The surface this binder covers is a mixed one: greasy side chains from a short strand and two helical stretches, ringed by acidic and basic residues. It belongs to a pyocin activator PrtN family protein from Burkholderiales. The binder is a nanobody, numbered sequentially along the chain shown. Nothing here was measured in a laboratory; every structure and every effect on binding is a computed prediction.

Target sequence: MTDTKNILGEDMLPLNDIAEQVFNITPRIAQRKAATNTLPIPAFRINGTRKGPLYVLRDDLEKWIKDRTERAKSQHRKMQAV
Starting nanobody: QVQLVETGGGLVQAGGSLRLSCAASGRIFKYLNMAWFRQAPGTEREFVALIARDGSTNYADSVKGRFVISRDNDKNMAYLQMNSLKSEDTAIYYCGALFGSSSGGRPLSGDILYWGQGTQVTVSS

Predicted complex (target, then binder):
Amino acid sequence: MTDTKNILGEDMLPLNDIAEQVFNITPRIAQRKAATNTLPIPAFRINGTRKGPLYVLRDDLEKWIKDRTERAKSQHRKMQAV
Amino acid sequence: QVQLVETGGGLVQAGGSLRLSCAASGRIFKYLNMAWFRQAPGTEREFVALIARDGSTNYADSVKGRFVISRDNDKNMAYLQMNSLKSEDTAIYYCGALFGSSSGGRPLSGDILYWGQGTQVTVSS
């Protein structure tokens, strides 16, 4: 039997806790974007709940952050080359 | 964005001690593994130490027994106590962060999601 408490924060993170620092949006806006499927990465509820908190997968979050960082580094290098 | 700010660097005699601090912004600190890397001129950034969100630690062989990493989740702080300093420890020290994982192992520099600006540590003979 999988213990969901052990995977919380290791494999998935609560959307409301990360929205401001990672996506630069309020938790309320993050909830709306999740409902309209317009977040940059998928958000979901666990255990089949229809009203519980939303989560994102850690791997999806890390990949998205790294992809944005690599785009920013590439843009910086292009500006320096001029 | 997560901002990391290092303090505590400076000039110290060989055999001396310094304590580096890394202040992190925001409420996601408790989801992060925190790490220190260092870079001397003309070298690649090298791993020094990691403290996982659960408090477990990992050290580079070159610093084991001399450096101690710690964290304070209430203050959003990570610390590196550096004892018995050697001239080889001279470098810019960078605080880094990544989301915690069950693997808890030594990160590569490419695994780090957020970096601080660095603080200079200079060990004179």

In the starting model, CDR1 lay along one helical stretch of the target. Binder R27 formed a salt bridge with target D17, I28 packed on I18 and Q21, and Y31 packed on L13, P14 and D17 while hydrogen-bonding to D17. CDR3 covered the other stretch: F99 packed on L13, R58, L61, E62 and I65, L113 packed on E62, I65 and K66, and D111 formed a salt bridge with K66. In CDR2, the R53 side chain hydrogen-bonded to the backbone of G9.

## Variant 1: Y31N and D111E

Two mutations were made in the starting design, the first parent. Y31N replaced the CDR1 tyrosine that met L13, P14 and D17; D111E lengthened the CDR3 acid paired with K66. Predicted binding was strongly reduced, and the model no longer placed either residue reliably. Asparagine has no aromatic ring to cover L13 and P14, which may have contributed, but the pairing leaves the blame unassigned.

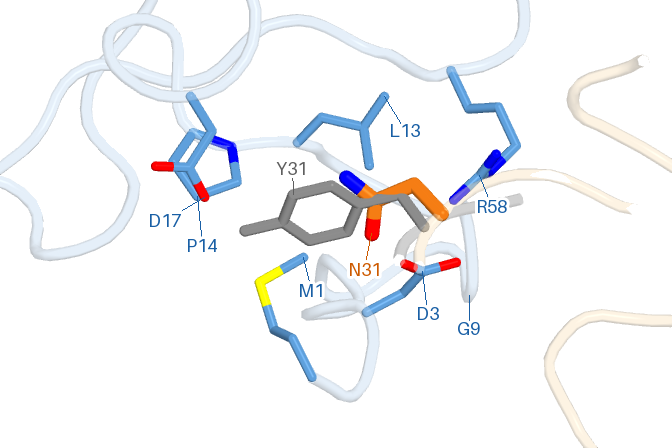
Y31N, with the old side chain in gray, the new one in orange and target residues, including L13, P14 and D17, in blue. Each close-up shows one of several predicted models, with close polar atoms joined by dashes; a bond that most other predictions lack is treated as absent in the text.

## Variant 2: R27K and Y114R

R27K changed the CDR1 arginine that packed on D17 and formed a salt bridge with it. Y114R changed a CDR3 residue in only light contact with V22 and I65. The pair was predicted to diminish binding. K27 still packed on D17 but lost the salt bridge, and R114 found no lasting partner. D111 also lost its salt bridge with K66, and L113 its packing on I65. New polar contacts, including a salt bridge from R53 to E10, apparently did not compensate.

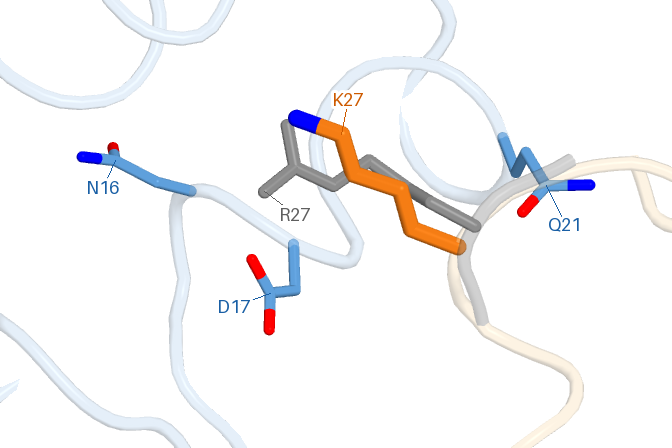
R27K beside target residues N16, D17 and Q21.

## Variant 3: G100I

This single mutation put a bulky, greasy side chain at a CDR3 glycine that only grazed R58. Predicted affinity decreased sharply, with no dependable placement for I100. The added bulk may not have fitted the loop as it then stood.

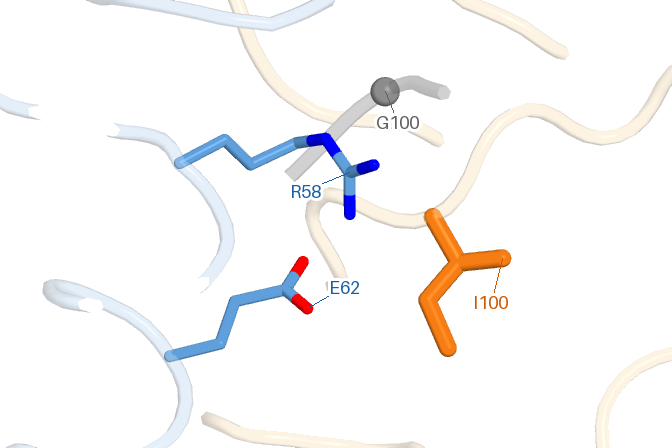
G100I laid onto the parent's pose, with target residues R58 and E62.

## Variant 4: F99K and S102K

F99K replaced the phenylalanine packed across L13, R58, L61, E62 and I65. S102K altered a CDR3 serine with no steady contact. Together they were predicted to be very harmful, and neither lysine could be positioned with confidence. A charged side chain is a poor substitute for an aromatic ring among leucines and isoleucine, a likely though unisolated cause.

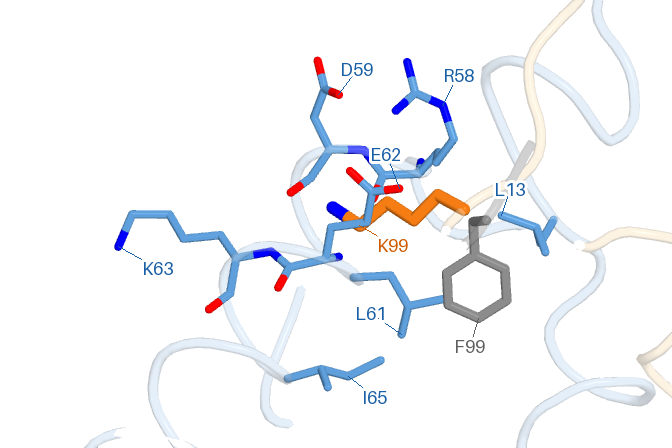
F99K laid onto the parent's pose, near target residues L13, R58, L61, E62 and I65.

## Variant 5: R53N and F99Y

R53N shortened the CDR2 side chain that reached the backbone of G9, while F99Y added a hydroxyl to the ring at the greasy CDR3 contact. Predicted binding fell heavily, and the modelled positions of both new residues were unreliable. The extra polarity at 99 may have been unwelcome, but the loss of R53 could equally have mattered.

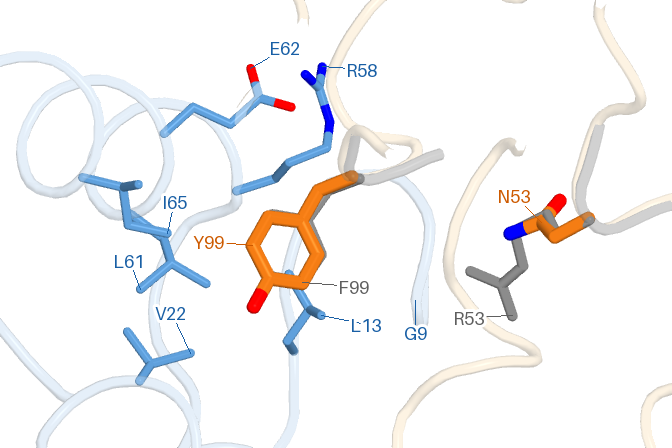
R53N and F99Y laid onto the parent's pose, with target residues including G9, L13, R58, L61 and I65.

## Variant 6: R53Y

Here R53 changed alone, its hydrogen bond to the G9 backbone giving way to whatever a tyrosine could make. Predicted binding was improved, and the variant became the new parent, carrying Y53 forward. Y53 hydrogen-bonded to D11 and packed on R58, while the backbone of Y31 gained a hydrogen bond to R58. Tyrosine probably suited this spot because it offers both a polar group and an aromatic face.

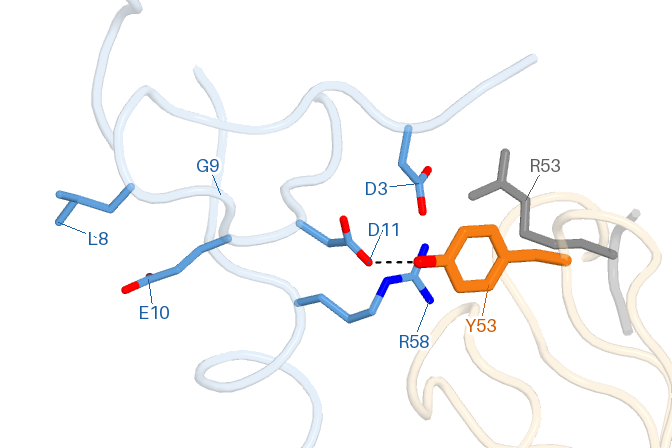
R53Y with target residues including G9, E10, D11 and R58.

## Variant 7: D54S and F99W

D54S removed a charge from a CDR2 residue without steady contacts. F99W enlarged the aromatic side chain packed on L13, R58, L61, E62 and I65. The pair was predicted to boost binding, so S54 and W99 both passed into the parent. W99 kept its packing on L13, R58, L61 and I65 but not on E62; L113 let go of E62 and K66, and the G100 backbone switched its hydrogen bond from E62 to R58. The larger nonpolar ring may have helped, though D54S was never tested apart from it.

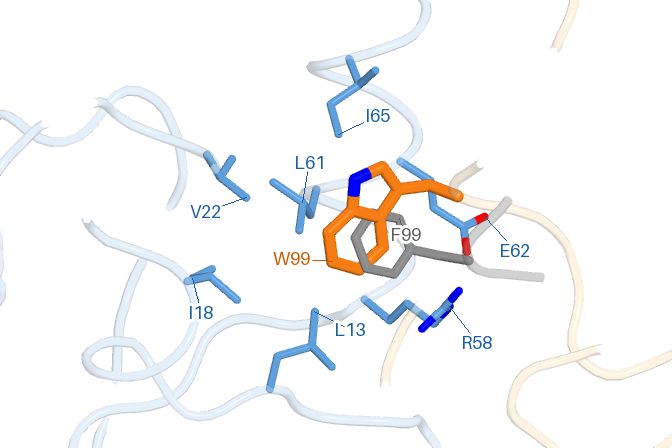
F99W with target residues including L13, R58, L61, E62 and I65.

## Variant 8: Y31M and N33Q

Y31M took away the ring and hydroxyl that met L13, P14 and D17. N33Q lengthened a CDR1 side chain that lightly touched R58. Predicted affinity decreased greatly, and the model could not settle either residue. Methionine is greasy but cannot replace the tyrosine's hydrogen bond to D17, a plausible part of the loss.

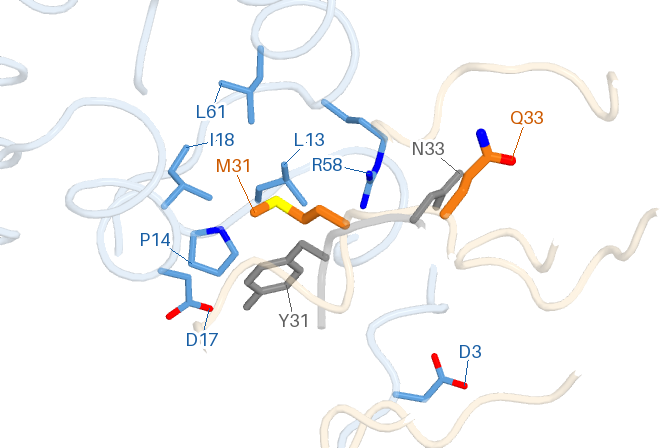
Y31M and N33Q with target residues including L13, P14, D17 and R58.

## Variant 9: N33Y

This time N33, still only brushing R58, was mutated alone to tyrosine. Predicted binding was reduced, though less severely than in the previous variant. Y33 made no steady contact itself. Around it, Y53 lost its hydrogen bond to D11 while packing on E10, W99 stopped packing on R58, and the G100 backbone lost its bond to R58. The larger side chain probably disturbed its neighbors.

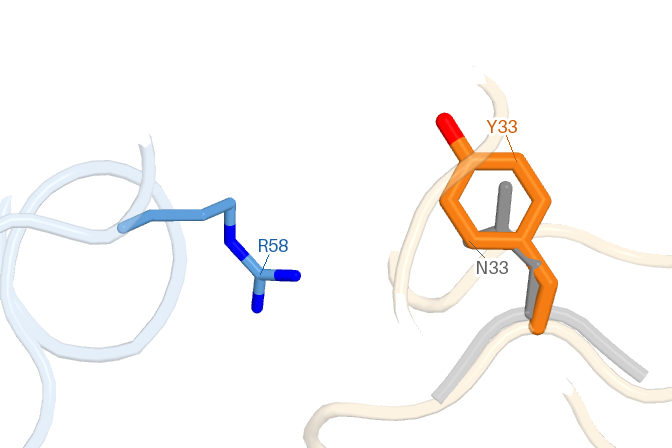
N33Y with target residue R58.

## Variant 10: G26L and L113V

G26L added bulk to a CDR1 glycine lightly touching Q21. L113V trimmed a CDR3 side chain that now packed only on I65. The combination was predicted to be very harmful. L26 still just grazed Q21, and V113 kept only a faint contact with I65. R27 gave up D17 for a salt bridge with E20, while W99 gained packing on V22. Bulk beside R27 may have displaced it.

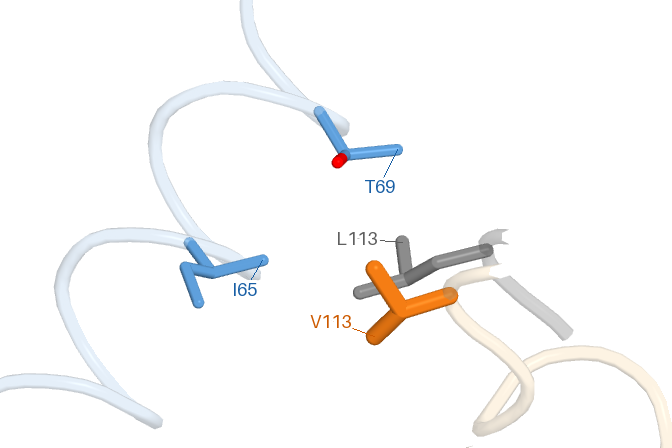
L113V with target residues I65 and T69.

## Variant 11: K30Y and Y53V

K30Y replaced a CDR1 lysine lightly touching T2 and D17; Y53V removed the CDR2 tyrosine bonded to D11 and packed on D11 and R58. Predicted binding dropped steeply, leaving no trustworthy arrangement of the new side chains. Valine can neither hydrogen-bond to D11 through its side chain nor offer an aromatic face to R58, which may explain part of the drop.

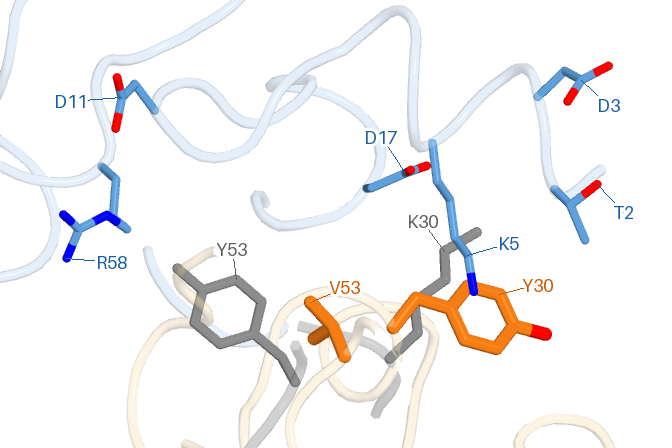
K30Y and Y53V with target residues including T2, D11, D17 and R58.

## Variant 12: Y31L and Y53R

Y31L again removed the tyrosine contacting L13, P14 and D17, while Y53R restored the starting arginine in place of the residue serving D11 and R58. The two were predicted to diminish binding severely, and neither was confidently placed. Leucine keeps greasiness but loses the hydroxyl, and arginine brings positive charge near R58; either could have contributed.

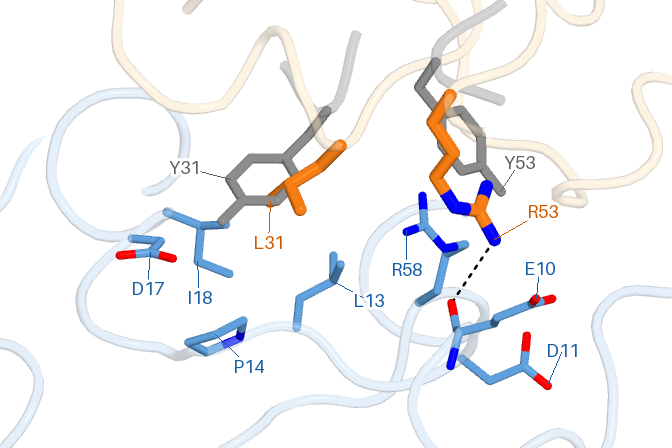
Y31L and Y53R with target residues including D11, L13, P14, D17 and R58.

## Variant 13: G26A and L113G

G26A made a smaller addition at the glycine near Q21, and L113G erased the side chain packed on I65. Predicted affinity again decreased greatly. A26 still only skimmed Q21, and G113 had no steady contact. R27 lost its salt bridge with D17, and the backbones of S25 and R27 lost their hydrogen bonds to Q21. W99 gained packing on V22. The CDR1 losses fit the result, but do not show which mutation caused them.

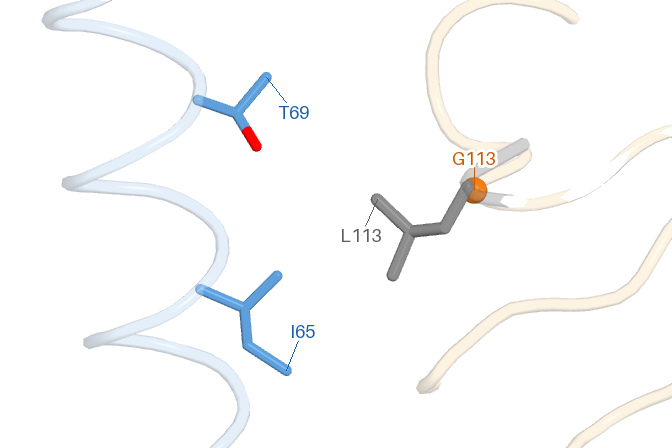
L113G with target residues I65 and T69.

## Variant 14: K30R and Y31S

K30R kept the positive charge of a residue that merely touched T2 and D17. Y31S cut the neighboring tyrosine, with its contacts to L13, P14 and D17, down to a small hydroxyl side chain. The pair was predicted to be strongly harmful, with no reliable position for either residue. Since K30R preserves charge, loss of the tyrosine ring is the likelier cause, though not a proven one.

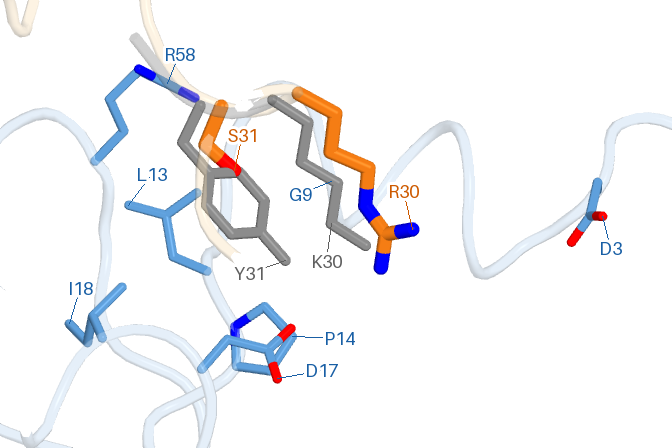
K30R and Y31S with target residues including L13, P14, D17 and R58.

## Variant 15: G100I and L113D

G100I returned, now in a parent with Y53, S54 and W99, where the G100 backbone bonded to R58. L113D replaced the leucine packed on I65 with an acid. Predicted binding was improved, and I100 and D113 joined the parent. I100 packed on E62 and K66, while W99 gained packing on V22 and a backbone hydrogen bond to R58. D113 made no steady contact. The new packing may have helped, but the contacts do not settle why I100 was accepted here and not earlier.

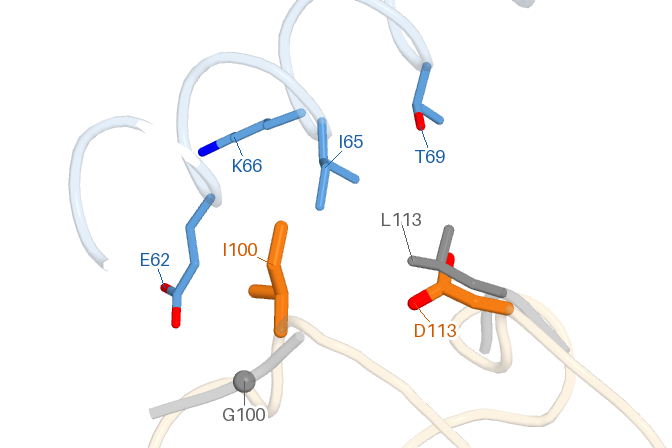
G100I and L113D with target residues E62, I65, K66 and T69.

## Variant 16: W99F and I100D

W99F restored the smaller ring at the contact with L13, V22, R58, L61 and I65. I100D put an acid where isoleucine packed on E62 and K66. Predicted binding was strongly reduced. F99 kept L13, L61 and I65 and regained E62, but lost V22 and R58. D100 sat close to E62, while D113 gained a salt bridge with K66. Repulsion between the two acids is a likely contributor, alongside the smaller ring.

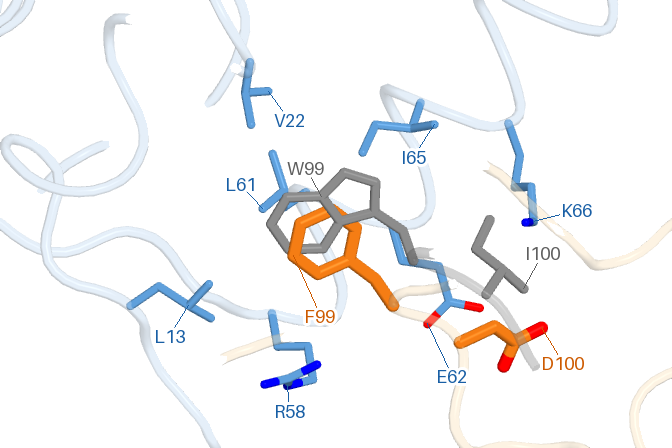
W99F and I100D with target residues including V22, R58, E62, I65 and K66.

## The best design and its lessons

The variant carrying R53Y, D54S, F99W, G100I and L113D remained the best, with a large predicted improvement over the start. Its modelled interface is only moderately confident.

Final nanobody: QVQLVETGGGLVQAGGSLRLSCAASGRIFKYLNMAWFRQAPGTEREFVALIAYSGSTNYADSVKGRFVISRDNDKNMAYLQMNSLKSEDTAIYYCGALWISSSGGRPLSGDIDYWGQGTQVTVSS

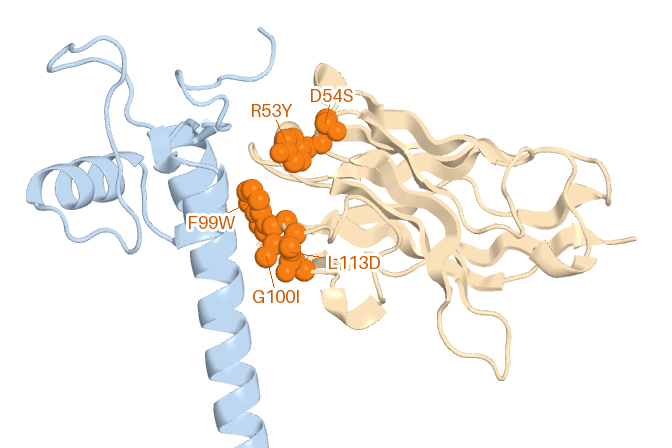
The whole final complex, with the target in pale blue, the binder in pale orange and the side chains that differ from the start as orange spheres.

The predictions favor a binder that meets this target's greasy patch with aromatic rings and its charged rim with matched polar groups. At 31, tyrosine covers L13 and P14 and bonds to D17; asparagine, methionine, leucine and serine all came with heavy predicted losses, though always alongside another mutation. At 53, tyrosine is the best supported choice, since its gain over arginine was seen alone.

At 99, a large nonpolar aromatic is favored against L13, V22, L61 and I65, and tryptophan did best; lysine and tyrosine fared badly in combinations. R27 is worth keeping opposite D17, and G26 is best left alone, as both larger residues there coincided with a lost R27 to D17 salt bridge. N33 should not become tyrosine.

Position 100 depends on its surroundings: isoleucine failed in the first parent yet was part of a later gain, while an acid there risks repulsion from E62. At 113, aspartate was accepted together with I100, so the leucine does not seem essential, but its separate effect remains unknown.